Side-chain swaps in an antibody Fv against archease

The target is archease from Candidatus Verstraetearchaeota. The site lies mostly along its beta strands, where acidic side chains and lysines mix with a few hydrophobic residues, and extends onto a helix and a loop.

Target sequence: MVYSYLDHPSDVYVHVVADSLEGIFEEAAKATFDVMIDVASVEDKEVIDIELDGIDLEQLLYKWIDHLLFLFDAKSFVISKAKVEKIEKINDKYVIKSKVFGEEYNPKKHGHKTGVKAMTYSLMKIVKNEKWEAFFVLDI

Starting Fv: VH: EVQLVQSGAEVKKPGASVKVSCKASGYTFTMRYIYWVRQAPGQGLEWIGEIYPSRGNANFNEKFKSRATLTVDTSTSTAYLELSSLRSEDTAVYYCARQGVKDYWGQGTLVTVSS VL: DIQMTQSPSSLSASVGDRVTITCKASQNIRDWLAWFQQKPGKAPKGLIYSATSLQSGVPSRFSGSGSGTDFTLTISSLQPEDFATYYCQQGSGDTYTFGQGTKVEIK

Predicted starting complex, target first:
């Protein structure tokens, strides 16, 4: 499991590699918060349960990251990690069931890096080769 | 403080139904699963099911799936377990719980099923 | 359903002993495993989540280890308040399953 940031002229272009589809969503969550704050400084003081669905994996990833950005912007919640229980296809939709661990945002503790304005579909790709890989752009 | 406060003890006859309430406070009710566990006298813990309040969907232990119903009332932050077609082996203490980095449990509700 | 088998069913130990309790899952549950303590007449109390992470307020003499199918709870130096029944619980996927419990008794 790893994530890295690829060259992009104006936004943040994220690359994620994991052994499973669930791992992709876990690492994508961590990568997104590591753009904005010092993820390593976040303690597991609270957990939030998240269940979402999408018509395909790309919409599910979009909704997943968009929801995490909502938790940051509206609820002042920062994560240390996400644990994805499962991603299943049910009745032509993909469903993610997960927990996110973290605490209330404190700029003095967690820092302030780059603000993420939105999740996008730009350059989004989810593929399985020997491992799963995902690519997506965060609008800053 | 997070609290889960359950309804009082119940005595029921075989074949009846029981409905146990669990009122939550101290956290955002819609953002956390509530799960239900029971314990018969002298026995271990048995998971019954869980409900996600914001969507109202529930998951069940297969053993209870045909007789158990989980519901919520988000306006009162209250979860409910209803168990139908009661038998003597359903005599147990029933708990509601909220999982997390710290788990919170209700005080338990004794349901006694006797003829 | 995923079956959880604890060993031993009970044990006797003295204050200061190192106590080890094991839990086996019938299939790979990654690290979706929790440990609970229960004293007579009381609701269970969480000790460990995610197989190895100590819950807030739990003494450091408690530790969890393992992943996949084999998990262990260790009490490094048993204290008088630790005489209780211990349960593992898997929470992988849609359903949760408890082990049958391990009663830790005073010797």
């Amino acid at each position: 499991m790893v994530y890295s940031y690829l060259d992009h002229p104006s936004d943040v272009y994220v690359h994620v590699v994991a052994d499973s589809l669930e791992g992709i969503f876990e690492e994508a969550a961590k990568a997104t918060f590591d753009v904005m704050i010092d993820v390593a400084s976040v303690e597991d003081k609270e957990v939030i349960d998240i269940e979402l669905d999408g018509i395909d994996l790309e919409q599910l990833l979009y909704k997943w990251i968009d929801h995490l950005l909502f938790l940051f912007d509206a609820k002042s919640f920062v994560i240390s990690k996400a644990k994805v229980e499962k991603i299943e296809k049910i009745n032509d939709k993909y469903v993610i069931k997960s927990k996110v661990f973290g605490e209330e945002y404190n700029p003095k503790k967690h820092g302030h890096k780059t603000g993420v304005k939105a999740m996008t579909y730009s350059l989004m790709k989810i593929v399985k080769n020997e491992k799963w890989e995902a690519f997506f752009v965060l609008d800053i | 403080e997070v609290q889960l406060v359950q309804s009082g003890a119940e005595v029921k006859k075989p074949g009846a139904s029981v409905k146990v309430s669990c009122k939550a406070s101290g956290y955002t009710f819609t953002m956390r699963y509530i799960y239900w566990v029971r314990q018969a006298p002298g026995q271990g813990l048995e998971w019954i099911g869980e409900i996600y309040p914001s969507r109202g969907n529930a998951n069940f232990n297969e053993k209870f799936k045909s007789r158990a119903t989980l519901t919520v009332d988000t306006s009162t932050s209250t979860a409910y377990l209803e168990l139908s077609s009661l038998r003597s082996e359903d005599t147990a203490v029933y708990y509601c719980a909220r999982q997390g980095v710290k788990d919170y449990w209700g005080q338990g509700t004794l349901v006694t099923v006797s003829s | 359903d995923i079956q959880m088998t604890q060993s031993p069913s009970s044990l006797s130990a003295s204050v200061g002993d190192r106590v080890t309790i094991t839990c086996k899952a019938s299939q790979n549950i990654r690290d979706w495993l929790a440990w609970f303590q229960q004293k007579p007449g009381k609701a269970p109390k969480g000790l460990i989540y995610s197989a190895t992470s100590l819950q807030s307020g739990v003494p450091s003499r408690f530790s969890g280890s393992g992943s996949g199918t084999d998990f262990t709870l260790t009490i490094s130096s048993l204290q008088p308040e630790d005489f209780a029944t211990y349960y593992c619980q898997q929470g992988s996927g849609d359903t949760y399953t408890f082990g049958q419990g391990t009663k830790v008794e005073i010797k």

Antibody residues are marked HC (heavy chain) or LC (light chain), and unmarked residues belong to the target. Numbering is sequential along each chain and follows no antibody scheme. All structures and outcomes here are computed, and none was measured. Each mutant is built on, and compared with, the best design so far, called the reference.

1. HC R32I, HC Y52K and LC D31E greatly weaken predicted binding. In the reference, HC R32 forms salt bridges with E46 and D49, HC Y52 lies against D49 and E51, and LC D31 pairs with K83. The mutant cannot be placed reliably, so its contacts are unknown. Losing a charged partner and an aromatic ring beside the acidic strand is a plausible cause.

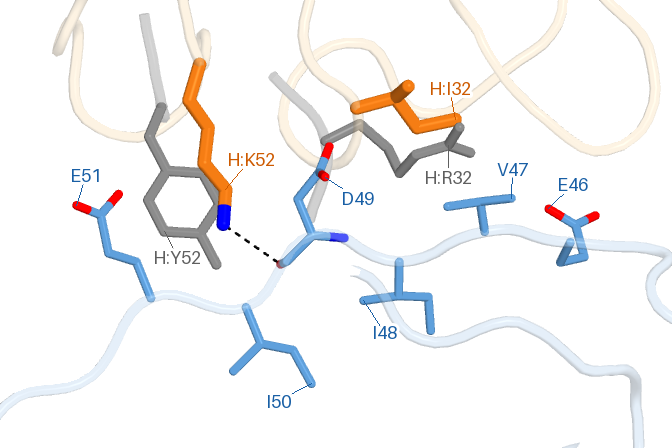
HC Y52K and HC R32I beside target E46, D49 and E51, with old side chains in gray, new ones in orange and target residues in blue. These views use one predicted model apiece and draw its polar contacts as dashes; some don't hold up in repeat predictions, and the text doesn't count them.

2. For the mutant with HC Y33G, LC R30Y and LC W32Y, modelled binding deteriorates sharply. HC Y33 originally hydrogen-bonds to E51 and touches D49 and K97, LC R30 bonds to the backbone of V84 and E85, and LC W32 covers K83, E85 and K99. No dependable pose emerges, perhaps because glycine removes a whole side chain while the tyrosines lack arginine's reach and tryptophan's breadth.

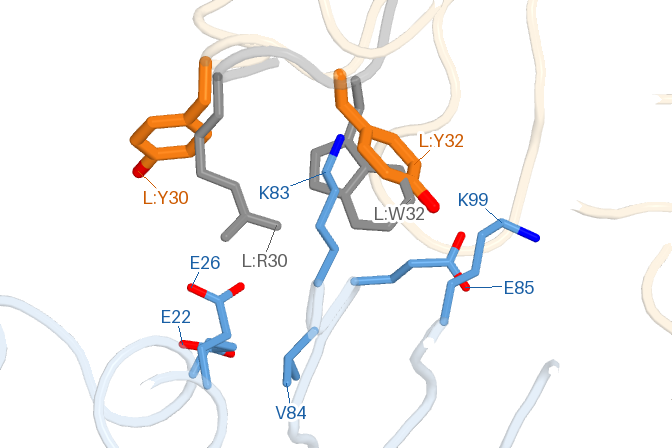
LC W32Y and LC R30Y, overlaid on the reference pose, near target K83, V84, E85 and K99.

3. The mutant with HC R55N, LC Y49L and LC G93Y performs far worse than the reference in the prediction. Beforehand, HC R55 bridges to E51 and D53, LC Y49 rests on F101, and the LC G93 backbone bonds to K97. The new arrangement is uncertain. Lost charge, lost aromatic contact and added bulk could each contribute.

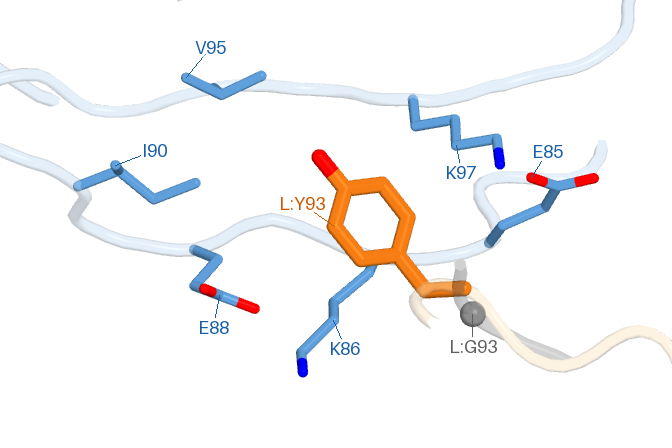
LC G93Y near target E85, K86, E88 and K97.

4. Following HC E50L, HC N57H and LC Y49F, the target is expected to be bound far less well than by the reference. HC L50 gives up the salt bridge to K97, HC H57 touches E51 without the former hydrogen bond, and LC F49 keeps F101 while reaching D44. Trading polar bonds for simple contact probably suits this charged surface poorly, despite new bonds elsewhere.

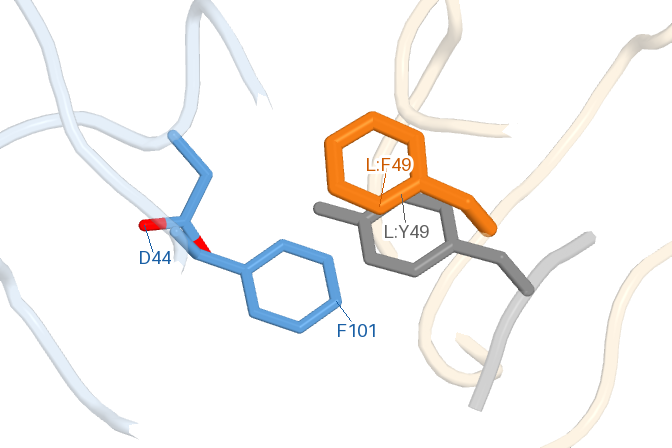
LC Y49F beside target D44 and F101.

5. In this model, HC N57L, LC G93E and LC D94R appear to leave the antibody better at binding. LC D94 paired with K86 but sat near the like-charged E88, whereas arginine bridges to E88 and E51. LC E93 takes over K86, replacing glycine's backbone bond to K97, and HC L57 touches E51 instead of hydrogen-bonding to it. Better charge matching may explain the gain. All three swaps enter the reference.

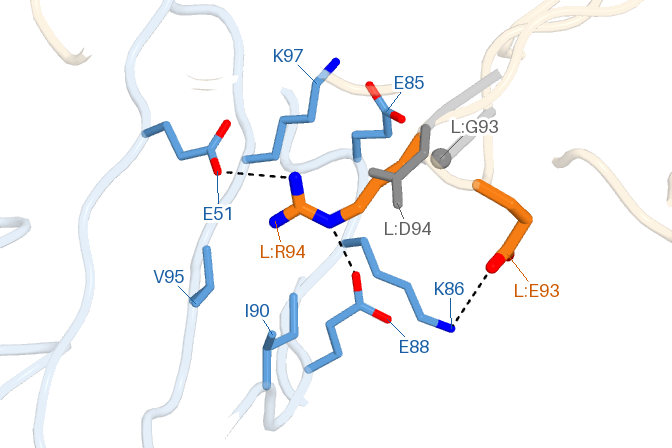
LC D94R and LC G93E among target E51, K86, E88 and K97.

6. Predicted binding for HC Y52R with LC D31L shows a large loss relative to the reference. The swaps remove a ring lying along D49, I50 and E51, and the salt bridge to K83. The mutant has no trustworthy pose, but the result suggests that adding positive charge near an acidic strand cannot make up for those contacts.

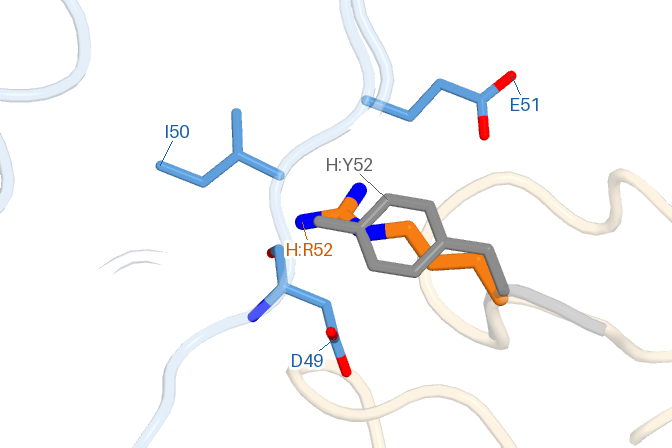
HC Y52R, overlaid on the reference pose, beside target D49, I50 and E51.

7. HC R55D, LC W32Q and LC R94Q are predicted to weaken binding severely. The two arginines had paired with D53, E51 and E88, while the tryptophan spanned K83 to E85 and K99. The new contacts are unresolved, though an aspartate near D53 would likely be repelled, and glutamine supplies neither a charge nor a broad ring.

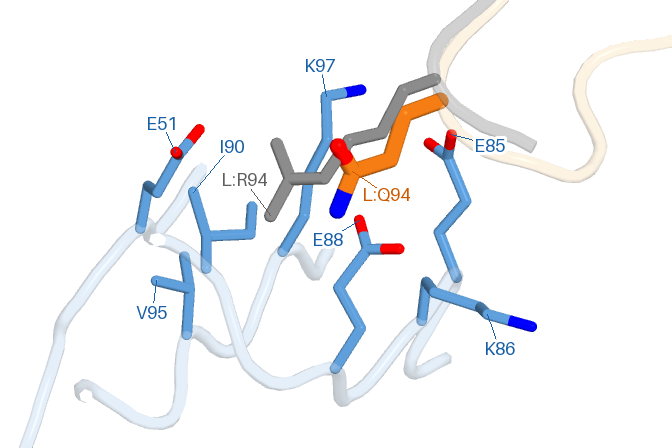
LC R94Q, overlaid on the reference pose, near target E51, E85, E88 and K97.

8. For the mutant with LC G91S and LC R94N, computed binding deteriorates. LC S91 only grazes E85, as glycine did. LC N94 keeps the backbone bond to E85 and hydrogen-bonds to K97, but loses the salt bridges to E51 and E88, which may be the cost in this setting.

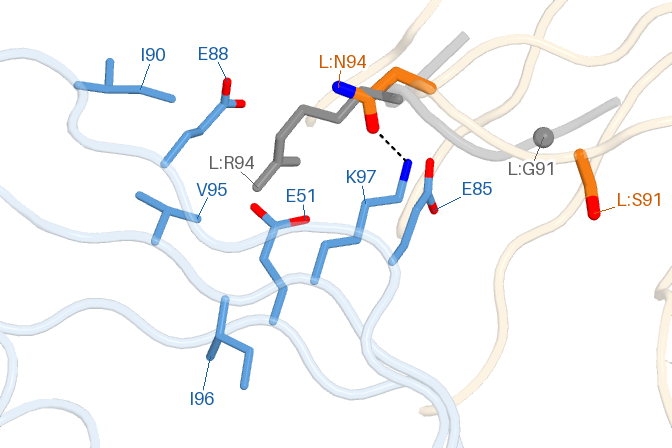
LC R94N and LC G91S near target E51, E85, E88 and K97.

9. The mutant with HC Y52F and LC Y49K performs far worse than the reference in the model. Phenylalanine lacks the hydroxyl available to HC Y52 for bonding to the D49 backbone, and lysine puts a charge where LC Y49 met hydrophobic F101. Either could matter, and no reliable pose is available to separate them.

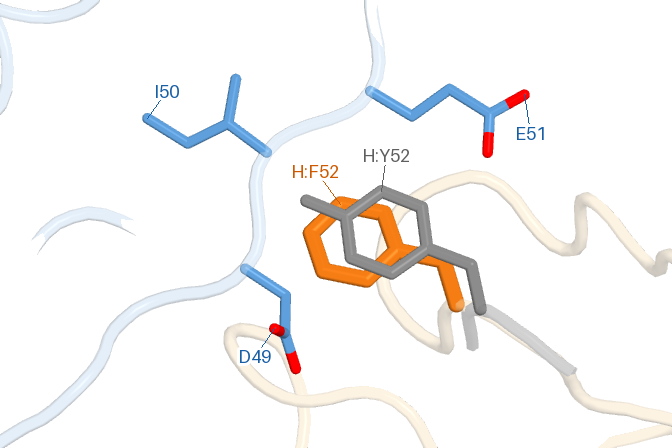
HC Y52F beside target D49, I50 and E51.

10. Following HC R55H, HC N59D and LC R94E, binding is expected to be much poorer. HC R55 had paired with D53 and LC R94 with E51 and E88, while HC N59 only skimmed K97. The mutant's placement is unclear, but each swap makes the antibody more negative, which probably disfavors this largely acidic patch.

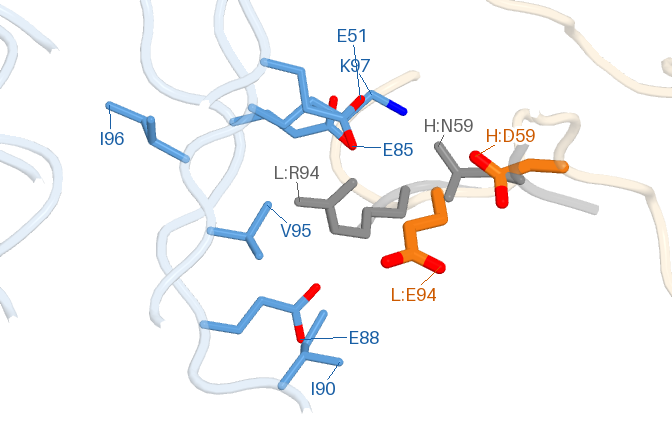
LC R94E and HC N59D near target E51, E88 and K97.

11. In this model, HC M31A, HC E50K and LC Y96H appear to leave the antibody far worse at binding. HC M31 had nestled against I48 and K75, HC E50 had paired with K97, and LC Y96 had brushed E85 and K97. No convincing complex results. Alanine presumably surrenders hydrophobic contact, and the new lysine may repel K97.

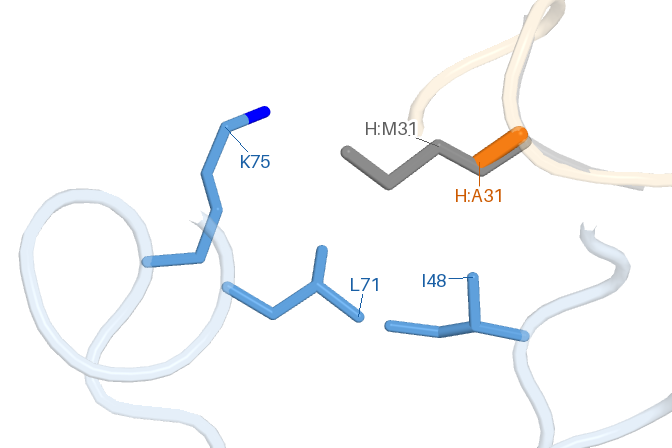
HC M31A beside target I48, L71 and K75.

12. Modelled binding for HC Y35W, HC Y52F and HC G100L shows a loss relative to the reference. HC W35 loses a marginal contact with K99, while HC L100 reaches that lysine where glycine only grazed V47. HC F52 still touches D49 but loses the backbone bond and the contacts with I50 and E51, a likely cost. The LC E93 salt bridge to K86 also disappears.

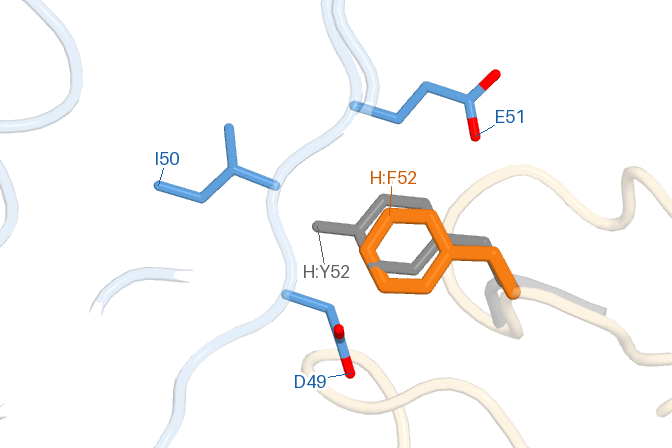
HC Y52F with target D49, I50 and E51.

13. HC M31F and HC L57N improve predicted binding. HC F31 keeps methionine's contacts with I48 and K75 and its backbone bond to D49, and also reaches L71, so the ring seems to fill this hydrophobic patch better. HC N57 restores the starting hydrogen bond to E51 where leucine merely touched it. Either swap could drive the gain, and both pass into the reference.

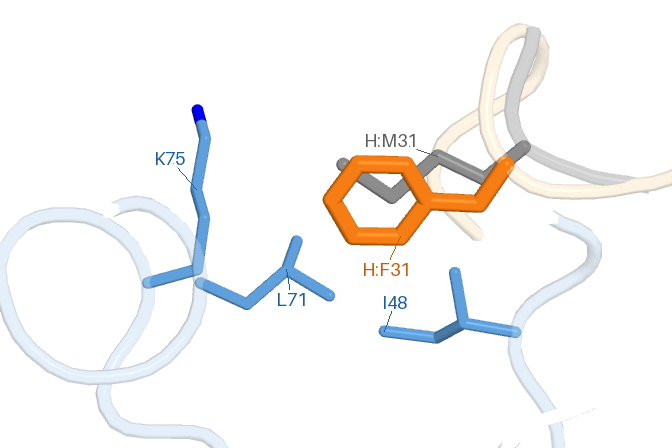
HC M31F beside target I48, L71 and K75.

14. For the mutant with HC Y33F, HC Q99Y and LC E93G, binding is predicted to deteriorate. HC F33 stays against D49 and K97 but cannot hydrogen-bond to E51. HC Y99 finds no lasting partner where glutamine brushed K99, and LC G93 forfeits the salt bridge to K86. The lost polar bonds are the likeliest explanation.

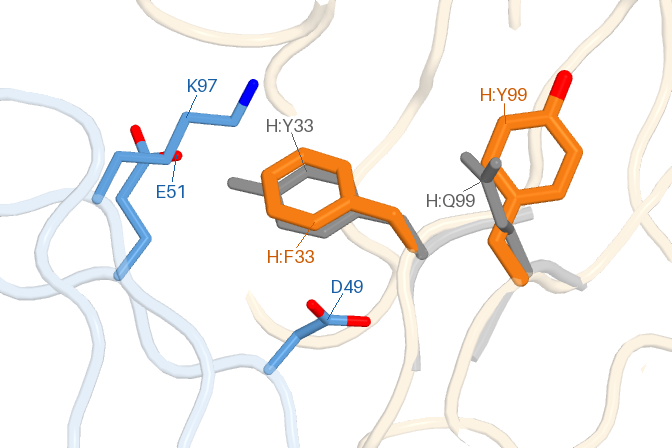
HC Y33F and HC Q99Y near target D49, E51 and K97.

15. The mutant with HC Y33F, HC Q99Y and LC R94D performs worse than the reference in the prediction. The HC swaps behave as before, again losing the bond to E51. LC D94 exchanges arginine's acidic partners for K86 and K97, but sits near the like charges of E85 and E88. The HC pair common to mutants 14 and 15 is suspect, though never tested alone.

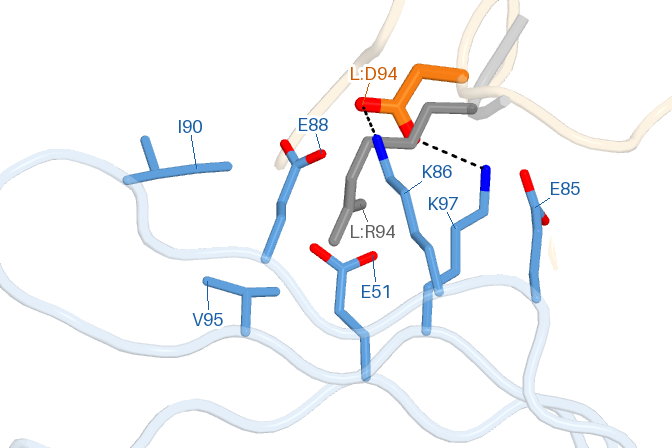
LC R94D among target E85, K86, E88 and K97.

16. Following HC Y33H, LC G91L and LC R94D, the target is expected to be bound better than by the reference. HC H33 loses tyrosine's contact with K97 but keeps its hydrogen bonds and adds a side-chain bond to D49. LC L91, like glycine, scarcely meets E85, and LC D94 drops arginine's salt bridges without finding a stable partner. Nearby, LC Y96 now bonds to E85 and K97. The new hydrogen bonds may outweigh the lost bridges, and all three swaps are kept.

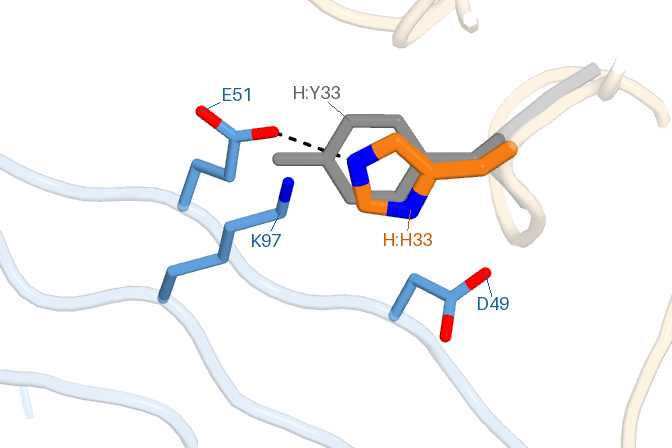
HC Y33H beside target D49, E51 and K97.

Mutant 16 is the best design overall and is predicted to bind far better than the starting Fv. Its net changes are HC M31F, HC Y33H, LC G91L and LC G93E.

Final Fv: VH: EVQLVQSGAEVKKPGASVKVSCKASGYTFTFRHIYWVRQAPGQGLEWIGEIYPSRGNANFNEKFKSRATLTVDTSTSTAYLELSSLRSEDTAVYYCARQGVKDYWGQGTLVTVSS VL: DIQMTQSPSSLSASVGDRVTITCKASQNIRDWLAWFQQKPGKAPKGLIYSATSLQSGVPSRFSGSGSGTDFTLTISSLQPEDFATYYCQQLSEDTYTFGQGTKVEIK

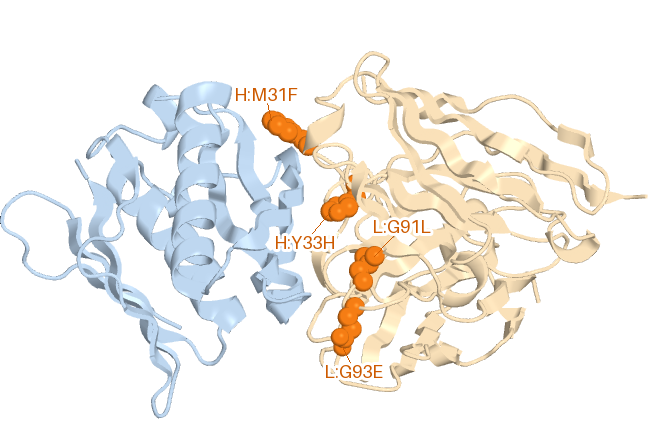
The final complex, with the target in pale blue, the antibody in pale orange and side chains that differ from the start as orange spheres.

The predictions favor hydrogen-bonding and positive side chains along the acidic strand: histidine at HC 33, tyrosine at HC 52 and asparagine at HC 57 around D49 and E51, with arginines at HC 32 and HC 55 for D49 and D53. They favor a large hydrophobic ring at HC 31 against I48 and L71, while LC Y49 and HC V101 cover F101. On the neighboring strands, HC E50 and LC D31 supply acids for K97 and K83, LC W32 offers a broad aromatic face, and LC R30 and LC Y96 add hydrogen bonds. LC 94 depends on context, since both arginine and aspartate appear in improved mutants.

Because the swaps came in groups, these preferences are inferences. On that basis, the predictions argue against stripping polar groups from HC 33 or HC 52, shrinking HC 31 or LC 32, replacing the ring at LC 49, and removing or reversing the charges at HC 32, HC 50 and HC 55.